# Design review: a minibinder for bacterial V-type ATP synthase subunit F

The target, subunit F of a bacterial V-type ATP synthase: MYKIAVMGDKDSVLGFKALGLEVCPVDSPEEGREALHRMAKENYAIIYMTEQLAAQLPQEIARYKDALTPAIILIPGKEGSLGIGMANVKTAVERAVGADIL

The starting binder, a helical design of 76 residues: MSEEEKAMLGWLYNLAYAFLAQNPQKKFIVKEVLKILSKAFTEEEVEHIYEANKEKYNLERVITKEEVLEIKRAAN

This is the structural model for those sequences.
């Protein structure tokens, strides 16, 4: 059975632990890279990763873009960045295809 | 479960749909995530979440409502 984890800074991810999800709080991009690499070996289907952490790990995000697992889904942080991650995803799709698919 | 906690899980559900729309080749893995997340919702709520995202992400091209309801029923 595949597993789901939520990864990012402690303040952004701790609330998801109360929902019964595994949380992986990290304090640096180096910790994030190591945790991501480990989870990729451990049958994680999806990692929900904060946009702040993902911005510091572009090579790792690109590495797993074509992989079957884990799928890395960006979440906005609680404060100030809630709309940035979603806006960036929407904007990047619109620019890449040059269409109003969204 | 509180309404806030359920809303947080609904948010993750919405993000999974957004991801699926951009990565249809990963549908198998997204279905596993939807199965896990669906445990927190009733069948009616799962249907409402699908409808809320259907046009925004053009979901019918990648996953049908019937498929999602079957995933919910399998999740129990």
């Amino acid at each position: 059975m595949y597993k789901i984890a939520v990864m990012g800074d402690k303040d952004s991810v701790l609330g998801f632990k109360a929902l019964g999800l595994e949380v992986c709080p990290v304090d640096s991009p180096e910790e994030g890279r190591e945790a991501l690499h480990r989870m990729a070996k451990e049958n994680y289907a999806i990692i929900y990763m904060t946009e702040q952490l993902a911005a510091q790990l572009p090579q790792e995000i690109a590495r797993y873009k074509d992989a079957l697992t884990p799928a890395i889904i960006l979440i906005p942080g609680k404060e100030g960045s809630l709309g940035i991650g979603m806006a960036n995803v929407k904007t990047a799709v619109e620019r890449a295809v040059g269409a109003d698919i969204l | 479960m509180s309404e806030e906690e359920k809303a947080m899980l609904g948010w993750l559900y919405n993000l999974a749909y957004a991801f699926l729309a951009q990565n249809p080749q990963k549908k198998f893995i997204v279905k596993e995530v939807l199965k896990i997340l669906s445990k927190a919702f009733t069948e009616e709520e799962v249907e409402h979440i699908y409808e809320a995202n259907k046009e925004k992400y053009n979901l019918e091209r990648v996953i049908t409502k019937e498929e999602v309801l079957e995933i919910k029923r399998a999740a129990n």

The site is a largely hydrophobic surface formed by target strand residues Ile4, Ile46, Tyr48, Ile73 and Ile75, beside a helix carrying Phe16 and Leu19. Binder helix 1 lies across that helix and the strands, helix 2 reaches target Tyr2 and Ile4, and the connecting loop meets the target backbone around Lys65.

All structures and outcomes here are computed predictions, and none comes from an assay. Each step makes changes to the incumbent, the best binder so far, and is judged against it.

## The target's strands and the binder's periphery

Step 1 combines Leu15Arg, Phe19Tyr and Lys39Arg. Binder Leu15 rests on target Tyr48 and Ile75, Phe19 rests on target Ala71 and Ile73, and Lys39 has no lasting contact. Think of the set as neutral for predicted binding, so the start remains the incumbent. Arg15 keeps target Ile75 but leaves Tyr48, while Tyr19 adds target Ile72. Arginine's long aliphatic stem may partly stand in for leucine.

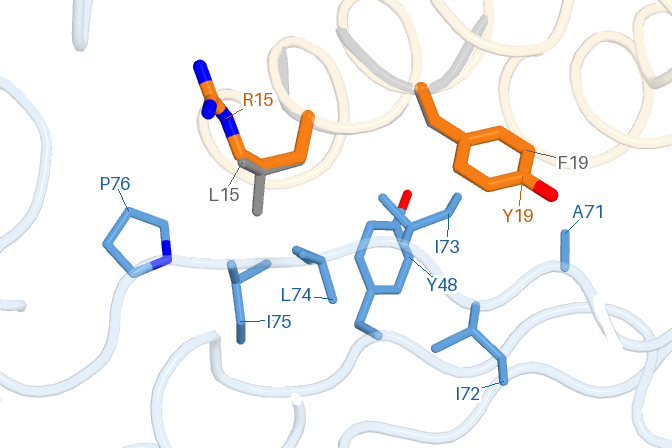
Leu15Arg and Phe19Tyr near target Tyr48, Ala71, Ile73 and Ile75, with the old binder overlaid on the new pose, old side chains gray, new ones orange and target residues blue. Throughout, dashed lines are the polar contacts of just the one model drawn; some don't hold up in repeat predictions, and the text doesn't count them.

Step 2 makes His48Lys in binder helix 3, where the histidine has no consistent target partner. As for this change, the binder ends up with about the same predicted affinity, and the incumbent stays. The pose shifts, but lysine finds no steady partner either, which probably explains the indifference.

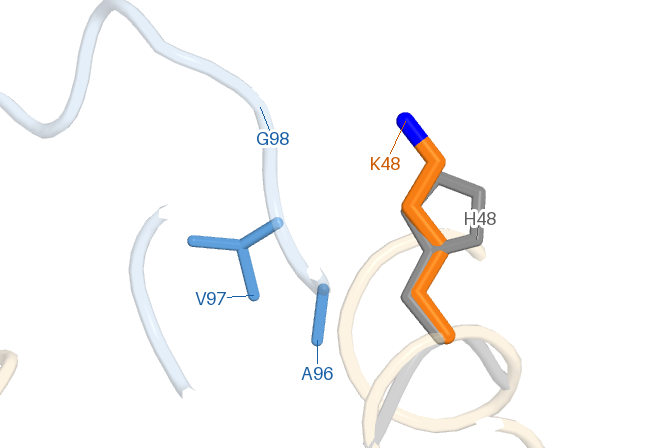
His48Lys, with the old binder overlaid on the new pose and target Ala96, Val97 and Gly98 drawn.

Step 3 makes Ile29Ala in helix 2, where the isoleucine presses against target Tyr2, Ala45, Ile46 and Thr69. Our model estimates that this greatly boosts binding, and the variant becomes the incumbent.

Ala29 only grazes target Ala45, Ile46, Leu68, Thr69 and Ala71, and the binder resettles. Its Trp11 gains target Val89, and Gln25 takes over the hydrogen bond to the target Lys65 backbone from Lys26, which now lies against that residue. Binder Met8 leaves target Gly15, and Leu15 leaves target Tyr48. The bulky, branched isoleucine probably props helix 2 away from a better seat: a residue can touch many neighbours and still be in the way.

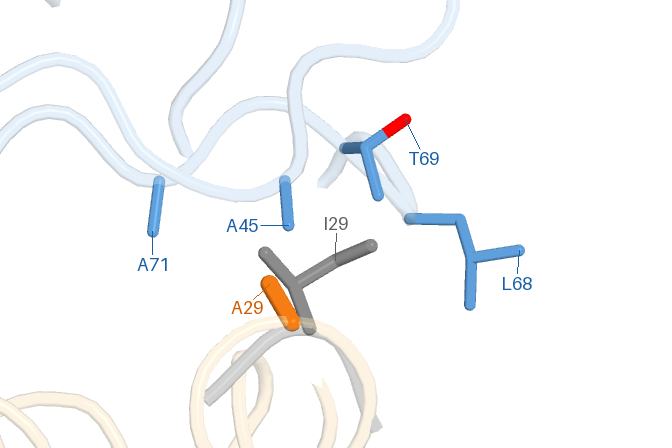
Ile29Ala beside target Ala45, Leu68, Thr69 and Ala71, with the old binder overlaid on the new pose.

## The contact faces of helices 1 and 2

Step 4 combines Ala7Trp, Ala29Thr and Val33Tyr. Binder Ala7 meets target Val93, Ala29 sits lightly by target Ala45 and Thr69, and Val33 contacts target Ile4 and Ile46. Think of these changes as a large downgrade to predicted binding, and none is kept. No reliable pose emerges from which to read contacts. Every side chain grows, so crowding is plausible, though no single change can be blamed.

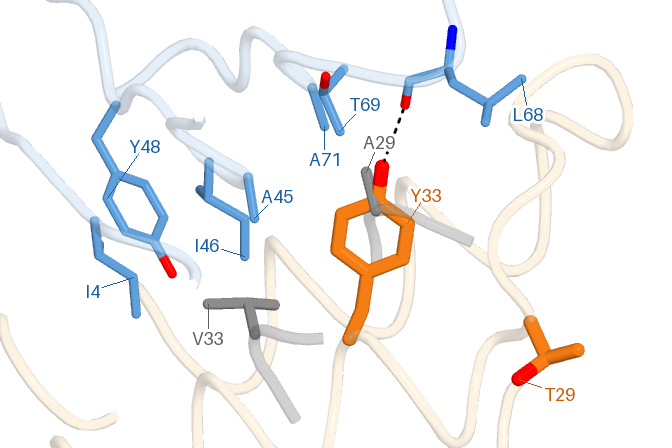
Val33Tyr and Ala29Thr with target Ile4, Ala45, Ile46, Tyr48 and Thr69.

Step 5 brings Trp11Leu, Val30Ile and His48Tyr. Binder Trp11 spans target Phe16, Ile75, Pro76, Val89 and Val93, while Val30 and His48 brush target Ile46 and Ala96, respectively. As for this trio, the binder is expected to bind about as well as before, and the incumbent holds. Leu11 retains only target Val89, and the other new side chains make glancing contacts. Tryptophan's broad footprint may contribute less than its size suggests.

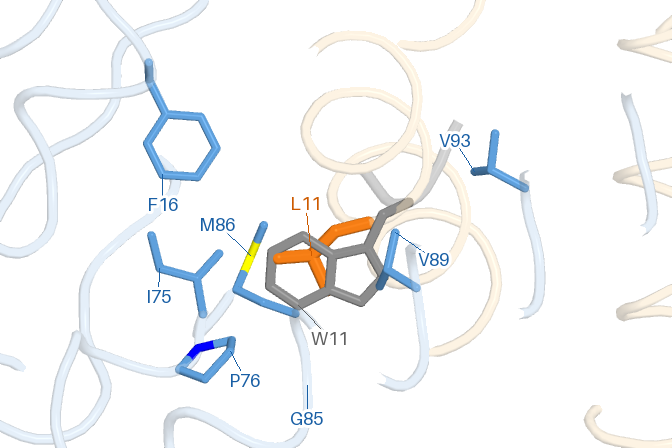
Trp11Leu among target Phe16, Ile75, Pro76, Val89 and Val93.

Step 6 joins Met8Leu, Ile36Thr and Phe41Thr. Binder Met8 lies on target Phe16 and Leu19, Ile36 lies on target Lys3 and Ile4, and Phe41, in a loop, has no stable target contact. Our model estimates that the set sharply diminishes binding, so it is dropped. The variant cannot be placed with confidence. Threonine may weaken hydrophobic packing at 36 or disturb the binder's own fold at 41, but the effects cannot be separated.

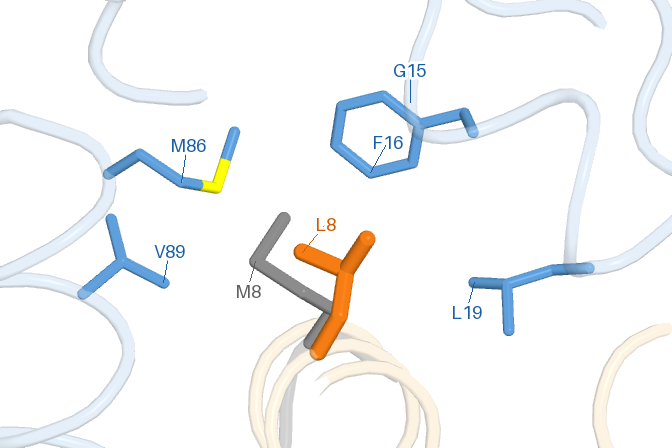
Met8Leu with target Gly15, Phe16, Leu19, Met86 and Val89.

Step 7 combines Phe19Tyr, Val33Ala and Ala74Ser. Binder Phe19 covers target Ala71, Ile72 and Ile73, Val33 meets target Ile4 and Ile46, and Ala74 in helix 4 has no regular partner. Think of the combination as a large upgrade to predicted binding, and all three changes enter the incumbent.

In the shifted pose, Tyr19 holds target Ala71 and Ile73, Ala33 still reaches both of valine's partners, and Ala29 settles onto target Thr69. Ser74 stays out of the interface. A smaller residue at 33 may let helix 2 fit more snugly, although this step does not isolate it from the other changes.

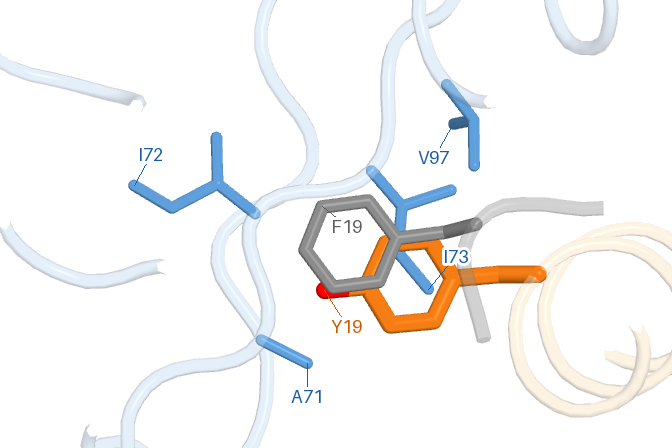
Phe19Tyr with target Ala71, Ile72, Ile73 and Val97.

Step 8 makes Ala33Leu, replacing the alanine that sits on target Ile4 and Ile46. As for this change, the binder ends up binding worse in the model, and alanine stays. Leu33 adds target Tyr48, and helix 1 gains target Ile75 and Ile72 as the pose moves. However, binder Ala29, Ile36 and Leu37 lose target Thr69, Lys3 and Ile4, respectively. The extra bulk seems to lever its neighbours in helix 2 off the surface.

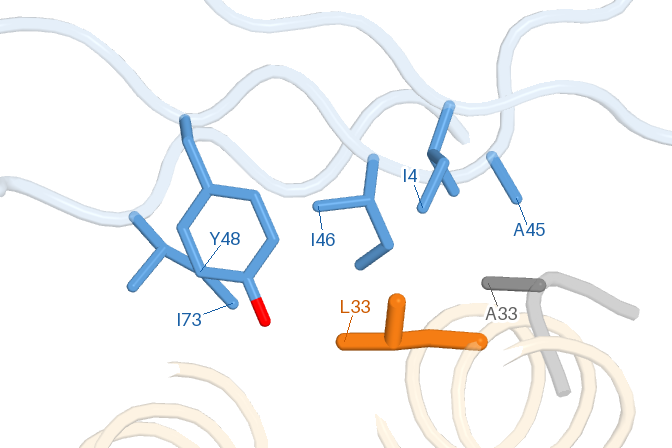
Ala33Leu against target Ile4, Ile46 and Tyr48.

Step 9 brings Leu9Arg, Ala16Met and Glu32Asp. Binder Leu9 touches target Leu19, Ala16 skims target Ile46, Tyr48 and Ile73, and Glu32 leans on target Tyr2. Our model estimates that these changes greatly weaken binding, and the incumbent stands. Arg9 now meets target Leu21, Met16 presses on target Ile46 and Asp32 keeps target Tyr2, while Ala29 loses target Thr69. Charge on a hydrophobic patch, crowding at 16 or shorter reach at 32 could each contribute.

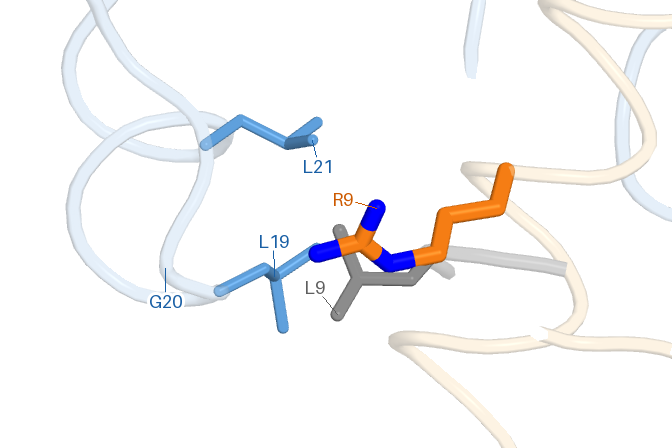
Leu9Arg beside target Leu19, Gly20 and Leu21.

## The connecting loop and its flanking helices

Step 10 combines Trp11Leu, Tyr19Leu and Lys26Phe. Binder Trp11 contacts target Ile75, Pro76 and Val89, and Tyr19 contacts target Ala71 and Ile73. Binder Lys26 hydrogen bonds to the backbone of target Tyr64, Ala67 and Pro70 while lying against Lys65 and Ala71. Think of this set as a downgrade to predicted binding, with nothing carried forward.

Phe26 rests on target Leu68 and Ala71, but its ring cannot donate lysine's hydrogen bonds. The leucine at 11 makes only faint contacts, and the one at 19 keeps just target Ile73. The pose shifts, also costing binder Gln25 its hydrogen bond. Loss of the loop's polar anchoring is a likely cause, though thinner packing may share the blame.

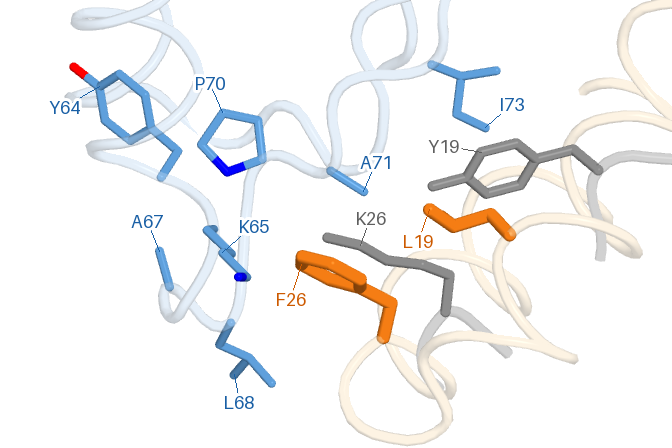
Lys26Phe and Tyr19Leu with target Tyr64, Ala67, Leu68, Pro70, Ala71 and Ile73.

Step 11 makes Ile36Trp, where the isoleucine lies over target Lys3 and Ile4. As for this change, the binder ends up with weaker predicted binding, so isoleucine remains. Trp36 keeps target Ile4, leaves Lys3 and extends to Gly20 and Leu21 in an altered pose. The ring is probably too large to fit without displacing the helix.

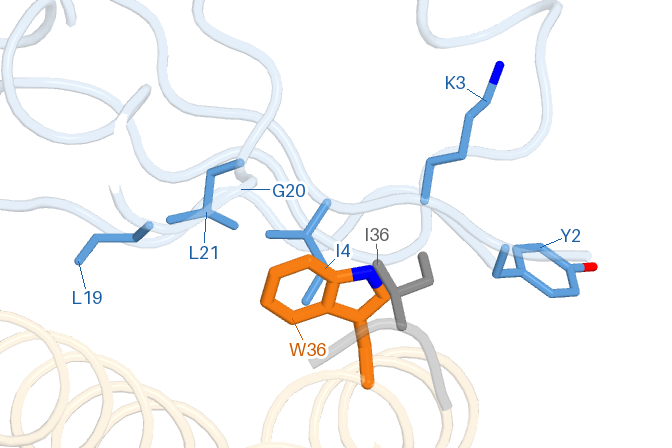
Ile36Trp near target Lys3, Ile4, Gly20 and Leu21.

Step 12 joins Leu15Phe, Tyr19Leu and Glu32Ser. In the incumbent, Leu15 touches target Val93, Tyr19 covers target Ala71 and Ile73, and Glu32 meets target Tyr2. Our model estimates that the set diminishes binding severely, and it is left behind. Phe15 lands on target Ile73 and Ile75, the leucine at 19 lacks the contact with target Ala71, and Ser32 retains target Tyr2. As the pose moves, binder Lys26 and Ala29 stop packing against target Lys65 and Thr69. Tyr19Leu also appears in step 10, which suggests, without proving, that the ring at 19 matters.

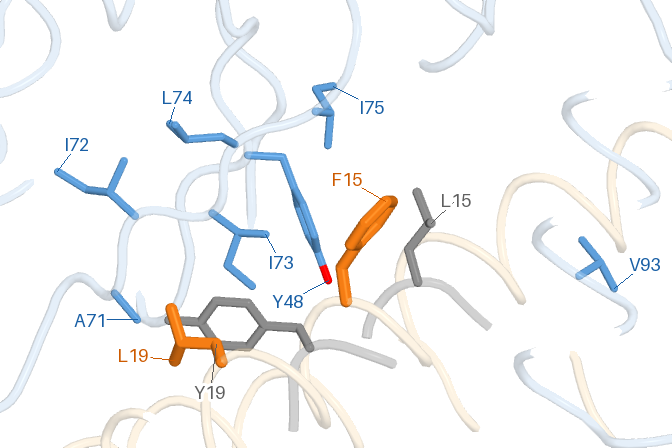
Leu15Phe and Tyr19Leu with target Ala71, Ile73, Ile75 and Val93.

Step 13 makes Glu32Lys, reversing the charge of a side chain that leans on target Tyr2. Think of it as a neutral change for predicted binding, and the incumbent keeps glutamate. Lys32 rests on the same tyrosine, so the contact probably depends on the side chain's carbon stem more than on its charge.

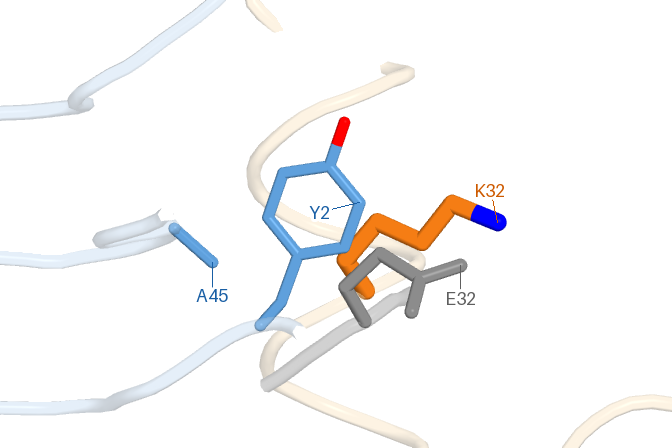
Glu32Lys beside target Tyr2 and Ala45.

Step 14 combines Ala16Leu, Ala29Phe and Ile36Val. Binder Ala16 sits lightly over target Ile46, Tyr48 and Ile73, Ala29 meets target Thr69, and Ile36 covers target Lys3 and Ile4. As for these changes, the binder is predicted to bind far worse, and none is adopted. Leu16 engages target Ile46 and Tyr48, Phe29 adds target Tyr2 and Ala45, and Val36 keeps only target Ile4. The pose shifts, and binder Gln25 and Lys26 lose their hydrogen bonds to target Lys65 and Pro70. Added bulk plausibly pries the loop loose, consistent with step 3.

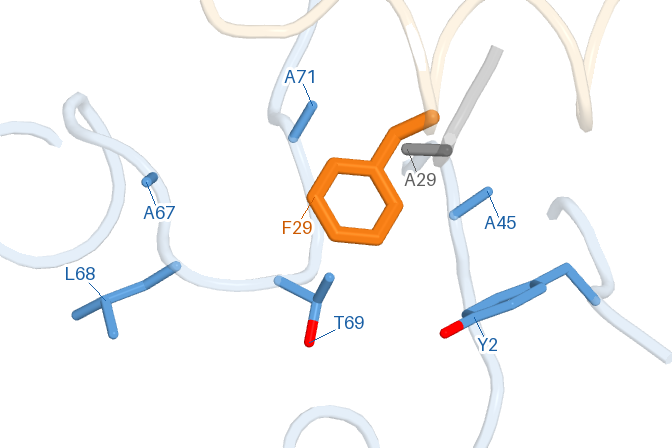
Ala29Phe among target Tyr2, Ala45, Leu68 and Thr69.

## Along helix 1 and into the loop

Step 15 makes Trp11Tyr, where tryptophan contacts target Ile75, Pro76 and Val89. Our model estimates that this leaves binding essentially unchanged, and tryptophan stays. Tyr11 gives up target Ile75 but holds the others, while binder Asn23 gains a hydrogen bond to target Lys65. As in step 5, a smaller side chain appears sufficient here.

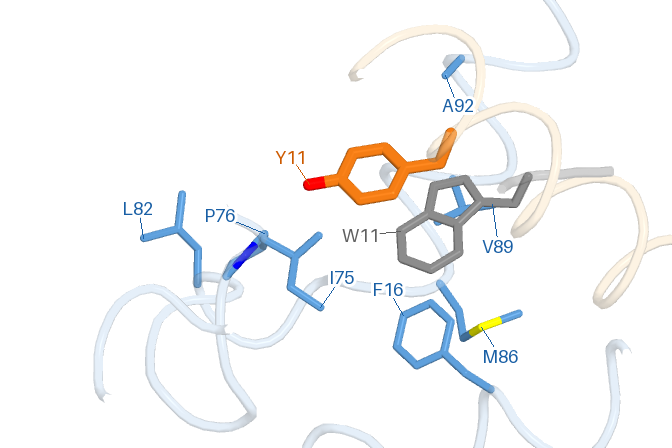
Trp11Tyr with target Phe16, Ile75, Pro76 and Val89.

Step 16 makes Gln22Met, at a helix 1 position that just brushes target Val97. Think of this as neutral for computed binding, leaving the incumbent in place. Met22 makes fuller contact with the valine, a sensible hydrophobic pairing, but perhaps one too peripheral to matter.

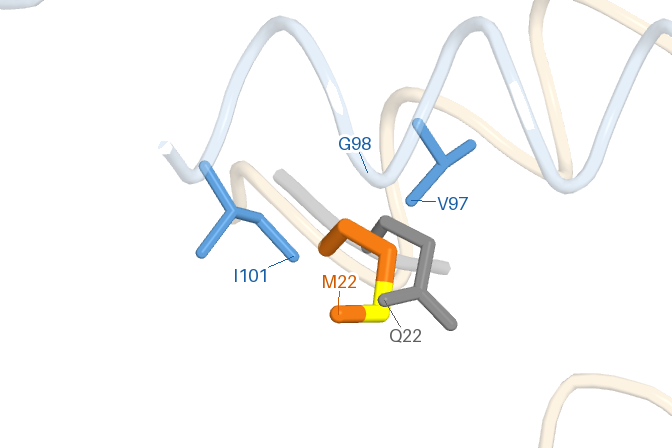
Gln22Met near target Val97, Gly98 and Ile101.

Step 17 makes Gln25Asn, shortening the loop residue that hydrogen bonds to the backbone of target Lys65. As for this change, the binder ends up with much the same modelled affinity, and glutamine is retained. Asn25 makes the same bond from a shifted pose, suggesting that either amide can serve.

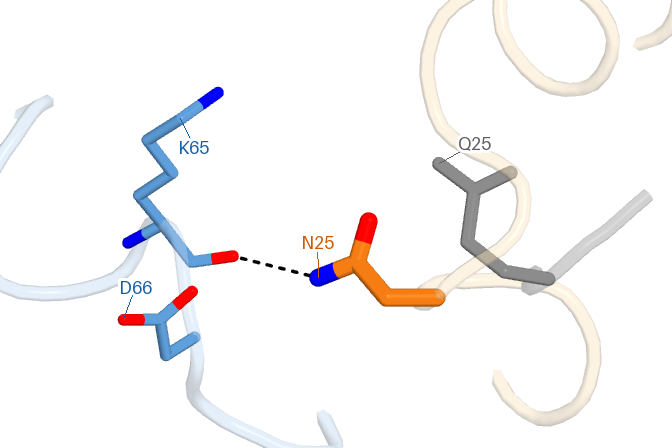
Gln25Asn beside target Lys65 and Asp66.

Step 18 combines Leu12Val, Tyr19Trp and Glu32Asp. Binder Leu12 nestles against target Phe16 and Tyr48, with a backbone hydrogen bond to the latter. Tyr19 covers target Ala71 and Ile73, and Glu32 meets target Tyr2. Our model estimates that the set greatly diminishes binding, so the incumbent stays. There is no dependable pose whose contacts could explain the loss. Valine is shorter than leucine and less suited to a helix, and tryptophan may crowd the strand, but neither effect is isolated.

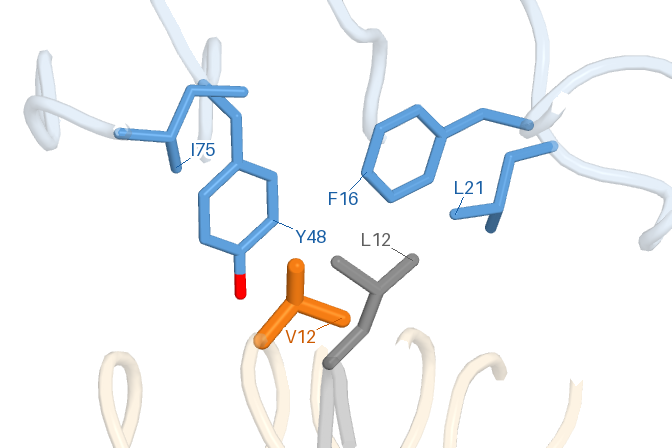
Leu12Val with target Phe16, Leu21, Tyr48 and Ile75.

## The interface as a whole

The best design in the series comes from step 7. It carries Phe19Tyr, Ile29Ala, Val33Ala and Ala74Ser, has a confidently modelled interface, and is predicted to bind far better than the start.

Its sequence: MSEEEKAMLGWLYNLAYAYLAQNPQKKFAVKEALKILSKAFTEEEVEHIYEANKEKYNLERVITKEEVLEIKRSAN

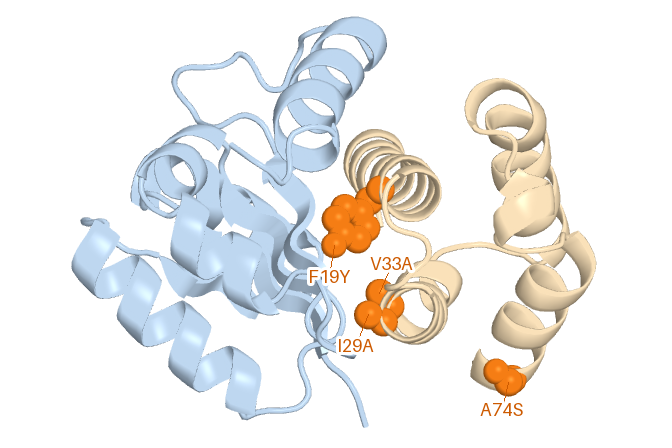
The whole final complex, with the target pale blue, the binder pale orange and side chains that differ from the start as orange spheres.

On helix 1, the predictions favor a hydrophobic face. Binder Met8, Leu9 and Leu12 cover target Phe16, Leu19 and Tyr48, Leu15 meets target Val93, and a tyrosine or phenylalanine ring at 19 lies over target Ala71 and Ile73. In the loop, they favor hydrogen bond donors for the target backbone: lysine at 26 and an amide at 25. Most of these preferences rest on contacts and combined changes, so they remain tentative.

The clearest evidence concerns helix 2, where the predictions favor alanine at 29 and 33 and a medium-sized hydrophobic residue, isoleucine, at 36 over target Ile4. Binder positions 11, 22 and 48 tolerate the alternatives tried, and 32 accepts a long side chain of either charge. Larger residues at 7 and 16, arginine at 9 and short residues at 32 appear only in combinations with much weaker predicted binding, and merit caution. Above all, the predictions favor avoiding added bulk at 29, 33 and 36, even when it creates new contacts.